# Side-chain replacements in an antibody Fv modelled against ClpS

The target was ClpS from Cytophagia, an adaptor of the bacterial Clp protease system. The modelled site comprised helical residues, an adjoining loop and short stretches of strand. All structures and binding outcomes described here were predicted in silico, not measured.

Target sequence: MRLSYKEQESVDVLEEVVEEDLCDLVVFNDDVNTFEHVINILMKVCKHSAEQAEQCTLLIHYKGKCTVKHGSFTELRPMCESILDAGITATVM

Starting Fv: VH: QVQLQQPGAELVKPGASVKLSCKASGYTITGFGMNWVKQRPGQGLEWIGNIFAVFSLTNYNERFKSKATLTVDTSSSTAYMQLSSLTSDDSAVYYCARHLGISRGIGYWGQGTLVTVSA VL: EIVMTQAAPSVPVTPGESVSISCRSSKSLVNDVGNSLLYWFLQRPGQSPQLLIYRASKRASGVPDRFSGSGSGTAFTLRISRVEAEDVGVYYCLQTLQEPYTFGAGTKLELK

Structure prediction before any mutation:
Amino acid sequence: MRLSYKEQESVDVLEEVVEEDLCDLVVFNDDVNTFEHVINILMKVCKHSAEQAEQCTLLIHYKGKCTVKHGSFTELRPMCESILDAGITATVM
Amino acid sequence: QVQLQQPGAELVKPGASVKLSCKASGYTITGFGMNWVKQRPGQGLEWIGNIFAVFSLTNYNERFKSKATLTVDTSSSTAYMQLSSLTSDDSAVYYCARHLGISRGIGYWGQGTLVTVSA
Amino acid sequence: EIVMTQAAPSVPVTPGESVSISCRSSKSLVNDVGNSLLYWFLQRPGQSPQLLIYRASKRASGVPDRFSGSGSGTAFTLRISRVEAEDVGVYYCLQTLQEPYTFGAGTKLELK
């Protein structure tokens, strides 16, 4: 992997969170939820902008899943639990 | 209860256009994608395209790209398909059909509109 | 474009018998999360299509358990045990892995 200086600064912010146990919060599609519900939960729980949440929700529809957040297991677990409580399928990987 | 209401029939002249409606009830129309399907009498099913109102996104089967235009009016909870430059090949039943949740499945169908193109 | 093949255009059956209807795709229908995006519909005479099976094997709400789906990848089977008169119609498979979505040509189930 080779990052530009600007990308290294962004990666450094993420690495500040999860240098040695970087995990992915992954949200999966389902046959029941609305697009708006998934978008709203991503904005509320993962602090996505509307544009980020819309893009992730489209990927969930087209590909079946989307990584919605990177971080430590400790950081991601309560986010995952909130998403699951909202009736949306998610896991930390 | 999810319902998709379509008019039963439309009689149109060759060369004209027709705008077919699909009124959704029992859910918020922006929550799911809407598909349109053609069935000629006694024949199989052809996917025309779909529309995702929340994303302002419309996808077309290439075979219908110059024939069909899909729109949604969220205030009336109605999806529309306009068919242009009608010929006898366009005589068919046209269904609207909604996606299952946020997945790519199709589960709820309207009753279909029979379009008859005749002089 | 993915071609969906239902080799049998019709299948005659005696009430109470079991039947299987086959569908093959020209490409694997497995998506990135391991689901086969294959769907079965019944179109009864004069009616719109009705979903029977989603994601290859899951029965839609209200569909009797005598209907079951199986298969993965490129080969799929709809099984109907103890066929009843209401099961008469045309059965279609559909793939939604990629656009354009494509249907099989249909298999007509006829009671003897």
């Amino acid at each position: 992997m080779r990052l530009s200086y600007k990308e290294q600064e962004s990666v450094d912010v993420l690495e500040e969170v999860v240098e040695e146990d970087l995990c992915d919060l992954v949200v999966f599609n389902d046959d029941v939820n609305t697009f708006e519900h998934v978008i709203n939960i991503l904005m509320k729980v993962c602090k996505h902008s509307a544009e980020q949440a819309e893009q992730c929700t489209l990927l969930i529809h087209y590909k079946g899943k989307c990584t919605v957040k990177h971080g430590s297991f400790t950081e991601l677990r309560p986010m995952c639990e909130s998403i699951l409580d909202a009736g949306i399928t998610a896991t930390v990987m | 209860q999810v319902q998709l209401q379509q008019p039963g029939a439309e009689l149109v002249k060759p060369g004209a256009s027709v705008k077919l409606s699909c009124k959704a009830s029992g859910y918020t129309i922006t929550g799911f994608g809407m598909n349109w399907v053609k069935q000629r009498p006694g024949q199989g099913l052809e996917w025309i395209g779909n529309i995702f109102a929340v994303f302002s996104l419309t996808n077309y089967n290439e075979r219908f790209k110059s024939k069909a235009t899909l729109t949604v009016d969220t205030s009336s909870s109605t999806a529309y398909m306009q068919l242009s430059s009608l010929t006898s090949d366009d005589s068919a039943v046209y269904y609207c059909a909604r996606h299952l949740g946020i997945s790519r499945g199709i589960g709820y169908w309207g009753q279909g509109t029979l379009v008859t193109v005749s002089a | 474009e993915i071609v969906m093949t239902q080799a049998a255009p019709s299948v005659p059956v005696t009430p109470g018998e079991s039947v299987s209807i086959s569908c093959r795709s020209s490409k694997s229908l497995v998506n990135d999360v391991g689901n086969s995006l294959l769907y079965w519909f019944l179109q009864r005479p004069g009616q719109s299509p009705q979903l029977l099976i989603y994601r290859a094997s899951k029965r839609a709400s209200g569909v009797p358990d005598r209907f079951s789906g199986s298969g993965s990848g490129t080969a799929f089977t709809l099984r109907i045990s103890r066929v009843e008169a209401e099961d008469v119609g045309v059965y279609y498979c559909l793939q939604t892995l990629q656009e354009p979505y494509t249907f099989g040509a249909g298999t007509k189930l006829e009671l003897k």

Numbering runs sequentially along each chain rather than following an antibody scheme. Binder residues are marked heavy or light; all others belong to the target. Initially, heavy CDR-H1 and CDR-H2 met the helical surface around Phe35 and Glu36, CDR-H3 lay between the Asn29–Thr34 loop and His61, and the light chain reached Phe28, Asp31, Gly64 and Lys65.

## Heavy F55G

Round 1 evaluated heavy F55G, and the result was predicted to bind far more loosely than the starting design. In CDR-H2, heavy Phe55 had rested against Phe35, Ile39, Glu54, Thr57 and Leu58, whereas glycine held no stable contact. Heavy Val54 reached Ile39 and Glu54, and heavy Ile102 reached Ile60, but these gains apparently could not replace a ring covering a largely nonpolar patch.

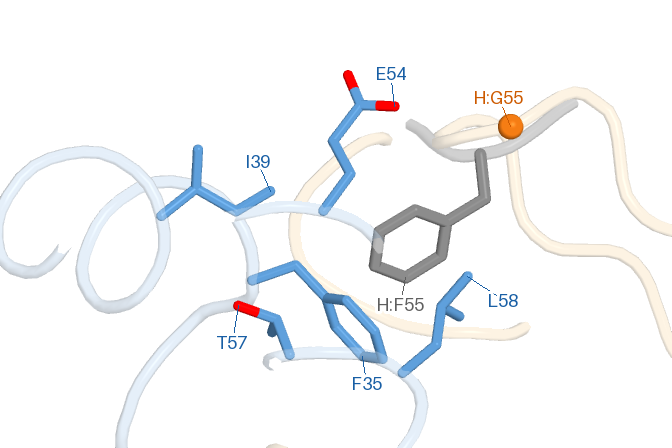
Heavy F55G beside Phe35, Ile39, Glu54, Thr57 and Leu58, with the old side chain gray, the new orange and target residues blue. The close-ups each come from a single predicted structure, whose polar contacts are dashed; some don't hold up in repeat predictions, and the text doesn't count them.

## Light N31K

Calculations indicated that light N31K disfavored complex formation. The CDR-L1 asparagine had only grazed Lys63 and Gly64. Lysine hydrogen-bonded to the Tyr62 backbone and lay against Lys63, while light Val33 lost Gly64 and Lys65. Those losses, or the proximity of two positive charges, may have outweighed the new bond.

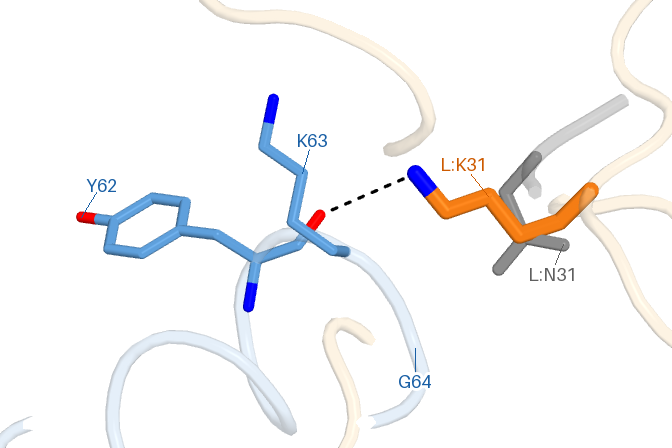
Light N31K with target Tyr62, Lys63 and Gly64.

## Heavy F52L

Heavy F52L made for a better predicted binder and became the current lead. This CDR-H2 position kept Phe35 but exchanged His61 for Tyr62, and heavy Ser103 lost its backbone hydrogen bond to His61. The contacts did not clearly explain the gain, though a smaller, flexible hydrophobe may have fitted more easily among the target's rings.

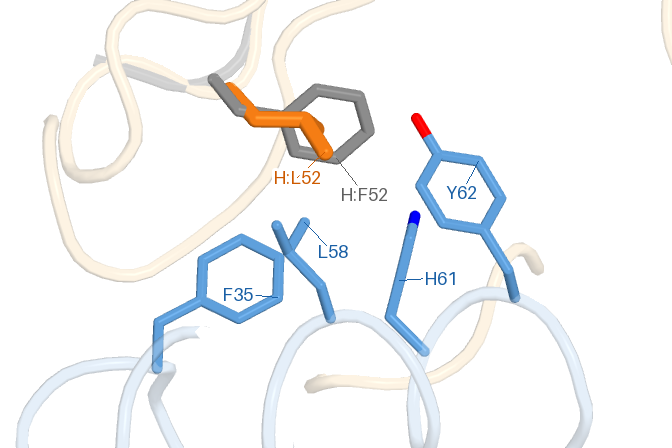
Heavy F52L with target Phe35, Leu58, His61 and Tyr62.

## Heavy G31V

Carrying heavy G31V, the Fv was expected to bind far more weakly than the current lead. The CDR-H1 glycine had used its backbone to hydrogen-bond with the Phe35 backbone and with Glu36. The valine variant could not be placed reliably, suggesting that this close approach left no room for a branched side chain.

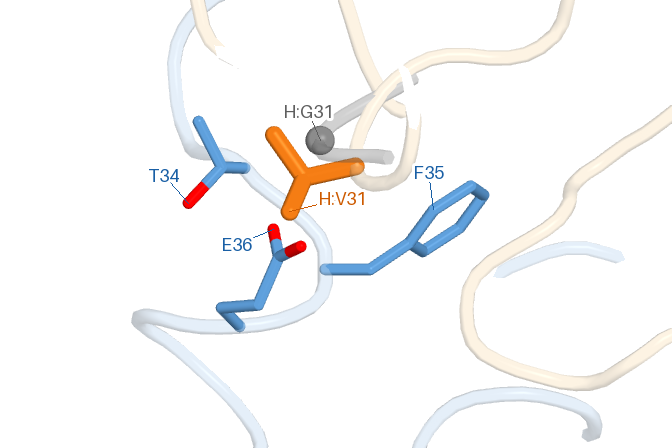
Heavy G31V laid onto the earlier design's pose, with target Thr34, Phe35 and Glu36.

## Heavy F55V, I102F and R104G

Together, heavy F55V, I102F and R104G greatly reduced predicted affinity. Heavy Val55 retained only Glu54 and Leu58. In CDR-H3, heavy Phe102 added Thr57 and Ile60 but lost Thr34 and the backbone bond with Asp30, while heavy Gly104 gave up Tyr62 and scarcely met His61. No single replacement could be blamed, although shrinking heavy position 55 echoed round 1.

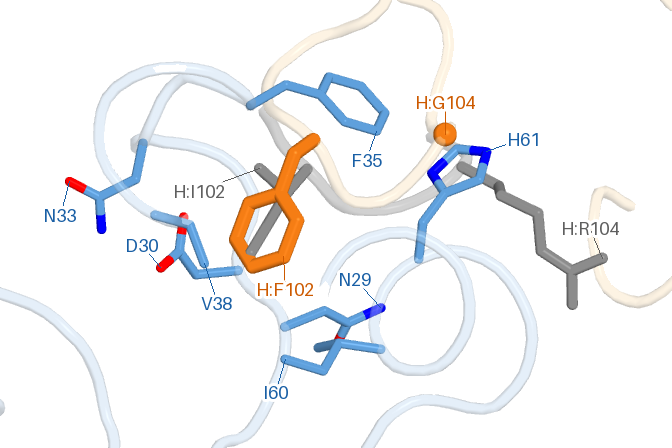
Heavy I102F and R104G with target Asn29, Asp30, Asn33, Phe35, Val38, Ile60 and His61.

## Heavy T30K

Round 6 tested heavy T30K, which was modelled as a far looser binder than the current lead. The CDR-H1 threonine had hydrogen-bonded to Glu36; lysine merely brushed Phe35 and Glu36. No salt bridge formed despite the opposite charges, so a short, well-placed hydroxyl seemed the more useful partner.

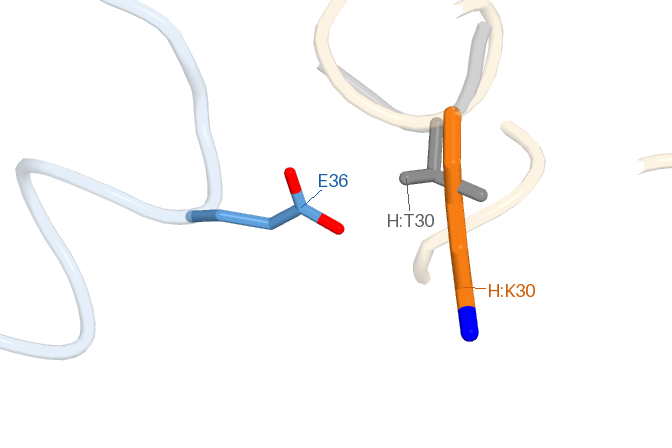
Heavy T30K beside target Glu36.

## Light D32N

Light D32N was computed to be roughly neutral toward complex formation and was not retained. Both aspartate and asparagine sat at the fringe of Lys63 and Lys65, so the negative charge at this CDR-L1 position probably contributed little.

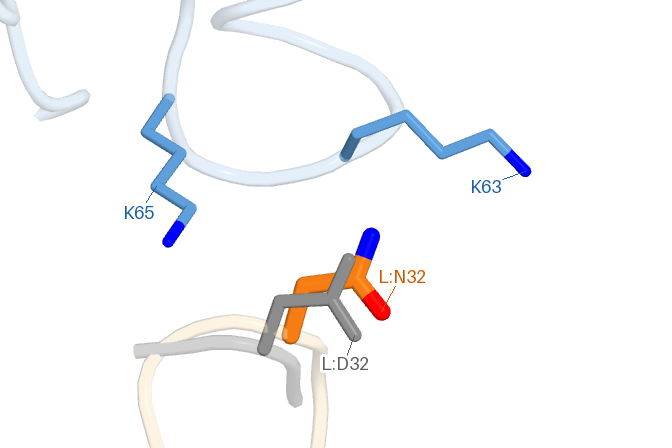
Light D32N with target Lys63 and Lys65.

## Heavy T30L

Against ClpS, heavy T30L made for a much worse predicted binder. Leucine could not reproduce the hydrogen bond to Glu36 and made only glancing contact there and at Phe35. Heavy Val54 also lost Glu36. Charged and nonpolar replacements had now both removed the same bond, pointing to the threonine hydroxyl as the important feature.

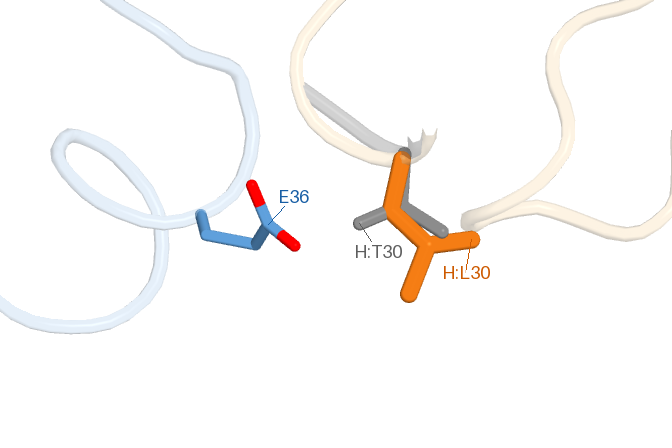
Heavy T30L beside target Glu36.

## Heavy F55A

With heavy F55A, the Fv was predicted to be far weaker than the current lead, and no dependable binding arrangement emerged. As with glycine, the likely cause was lost bulk: a methyl group could hardly span the surface from Phe35 to Leu58.

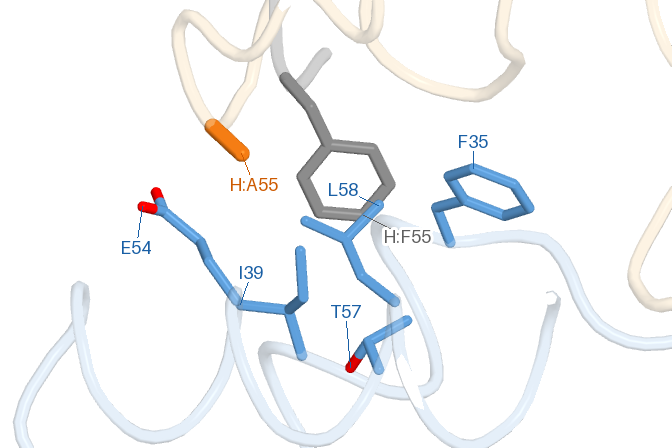
Heavy F55A with target Phe35, Ile39, Glu54, Thr57 and Leu58.

## Heavy R104P

The heavy R104P replacement enhanced predicted affinity and was carried forward. Arginine had lain against His61 and Tyr62 and hydrogen-bonded to the Tyr62 backbone; proline kept only His61. Heavy Leu52 also lost Tyr62, while heavy Ser103 gained Asn29. Proline restricts the backbone and may have steadied CDR-H3 in a favorable shape, which the contacts alone could not establish.

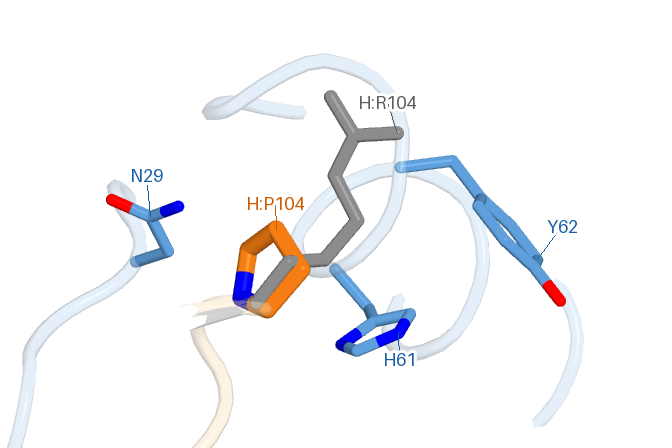
Heavy R104P with target Asn29, His61 and Tyr62.

## Heavy G101S and P104Y with light Y101R

Round 11 combined heavy G101S, heavy P104Y and light Y101R, giving a far looser predicted binder with no trustworthy pose. Previously, heavy Gly101 had skirted the loop from Asp30 to Asn33, heavy Pro104 had rested on His61, and light Tyr101 in CDR-L3 had just reached His61. Crowding, altered loop shape or the added charge could each have contributed.

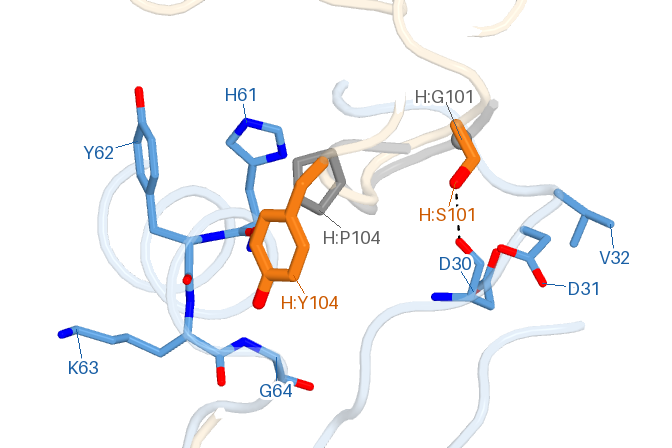
Heavy P104Y and G101S with target Asp30, Asp31, Val32, His61, Tyr62, Lys63 and Gly64.

## Heavy V54L

Calculations indicated that heavy V54L had little effect on complex formation, and the current lead stood. Leucine met Phe35 and Glu36 just as valine had, while heavy Leu52 regained Tyr62. This CDR-H2 position appeared to accept either aliphatic side chain.

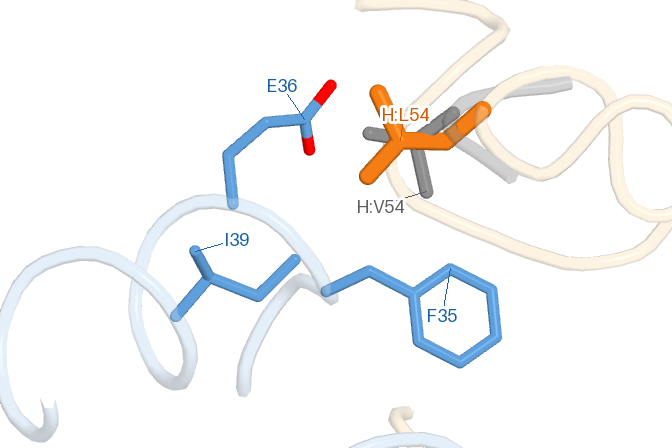
Heavy V54L with target Phe35, Glu36 and Ile39.

## Light Y54F

Light Y54F left predicted binding essentially unchanged and was not adopted. Either ring at this framework position lay against Asp31, implying that the tyrosine hydroxyl was dispensable.

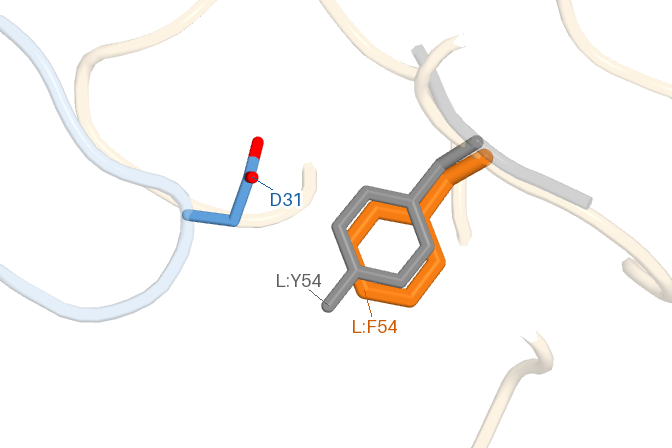
Light Y54F beside target Asp31.

## Heavy G101Y

Carrying heavy G101Y, the Fv was expected to bind far more weakly than the current lead and could not be positioned with confidence. Although glycine only skimmed Asp30 through Asn33, its small size or backbone freedom may have let CDR-H3 approach that loop. Round 11, which included serine here, was consistent with this reading.

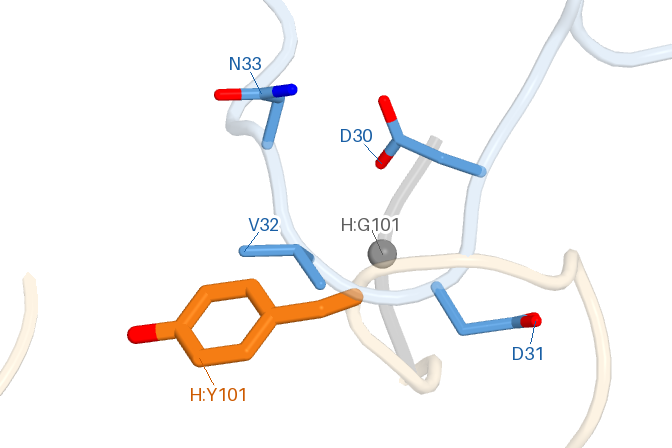
Heavy G101Y laid onto the earlier design's pose, with target Asp30, Asp31, Val32 and Asn33.

## Heavy V54L and I102W with light V33A

The combination of heavy V54L, heavy I102W and light V33A enhanced predicted affinity and became the current lead. Heavy Trp102 lost Thr34 but extended its packing to Val27, Phe28, Asn33, Thr57 and Ile60. It preserved the backbone bonds with Asp30, Asn33 and His61 and added another hydrogen bond to Asp30, plausibly through its indole NH.

Heavy Leu54 kept valine's contacts. Light Ala33 held Phe28 and Gly64 but released Lys65, and light Asp32 gained a backbone bond with Lys63. Since heavy V54L alone had been neutral, the tryptophan was an attractive explanation, but its effect was not separated from those of the accompanying replacements.

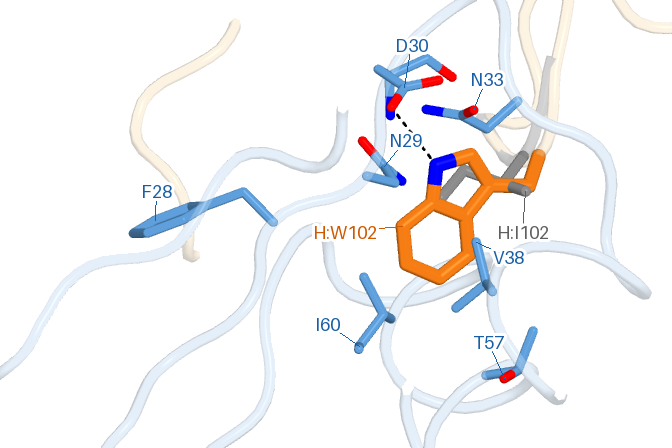
Heavy I102W with target Phe28, Asn29, Asp30, Asn33, Val38, Thr57 and Ile60.

## Heavy F32M, L54F and S103T

Round 16 evaluated heavy F32M, L54F and S103T, which together gave a looser predicted binder than the current lead. Heavy Met32 kept Thr34, heavy Phe54 added Ile39, and light Asp32 gained contacts with Lys63 and Lys65. Heavy Thr103 still bonded to Asp31 but lacked serine's hydrogen bonds with the Asp30 backbone. Heavy Trp102 also lost its backbone bond with Asp30, and heavy Thr30 its bond to Glu36. These polar losses may have outweighed the added packing, though no individual replacement could be held responsible.

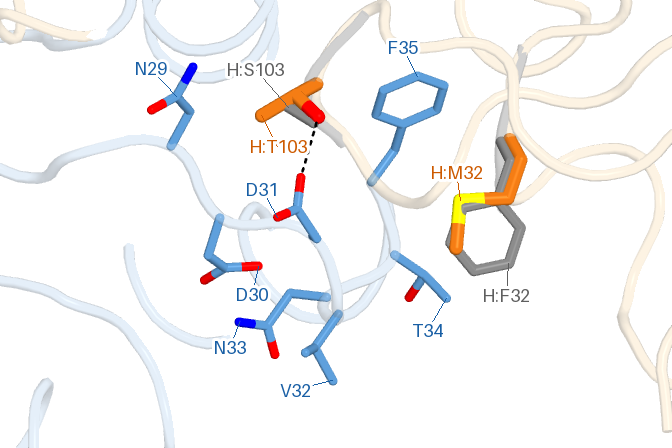
Heavy S103T and F32M with target Asn29, Asp30, Asp31, Val32, Asn33, Thr34 and Phe35.

## The resulting design and what ClpS favored

The best design came from round 15 and carried heavy F52L, V54L, I102W and R104P with light V33A. It was predicted to bind far better than the starting Fv, with a confidently modelled interface.

Final Fv: VH: QVQLQQPGAELVKPGASVKLSCKASGYTITGFGMNWVKQRPGQGLEWIGNILALFSLTNYNERFKSKATLTVDTSSSTAYMQLSSLTSDDSAVYYCARHLGWSPGIGYWGQGTLVTVSA VL: EIVMTQAAPSVPVTPGESVSISCRSSKSLVNDAGNSLLYWFLQRPGQSPQLLIYRASKRASGVPDRFSGSGSGTAFTLRISRVEAEDVGVYYCLQTLQEPYTFGAGTKLELK

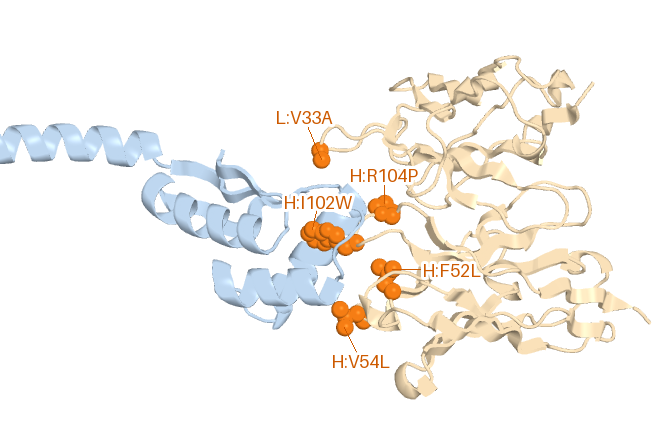
The final complex, with the target pale blue, the binder pale orange and side chains differing from the start as orange spheres.

On the helical surface, the predictions favored a large hydrophobe at heavy 55, where phenylalanine covered Phe35, Ile39 and Leu58, and leucine over phenylalanine at heavy 52. Heavy Thr30 supplied a short polar partner for Glu36, and heavy Gly31 brought its backbone up to Phe35.

In CDR-H3, they favored glycine at heavy 101 and proline at heavy 104, against His61. The best combination placed tryptophan at heavy 102, reaching from the target's loop to Val38 and Ile60, and kept heavy Ser103 bonded to Asp30 and Asp31. Light Arg55 formed a salt bridge with Asp31 but was never varied. Heavy 54 and light 32 and 54 tolerated conservative changes.

The predictions argued against shrinking heavy Phe55, enlarging either glycine, removing the heavy Thr30 hydroxyl, or placing lysine at light 31 beside Lys63.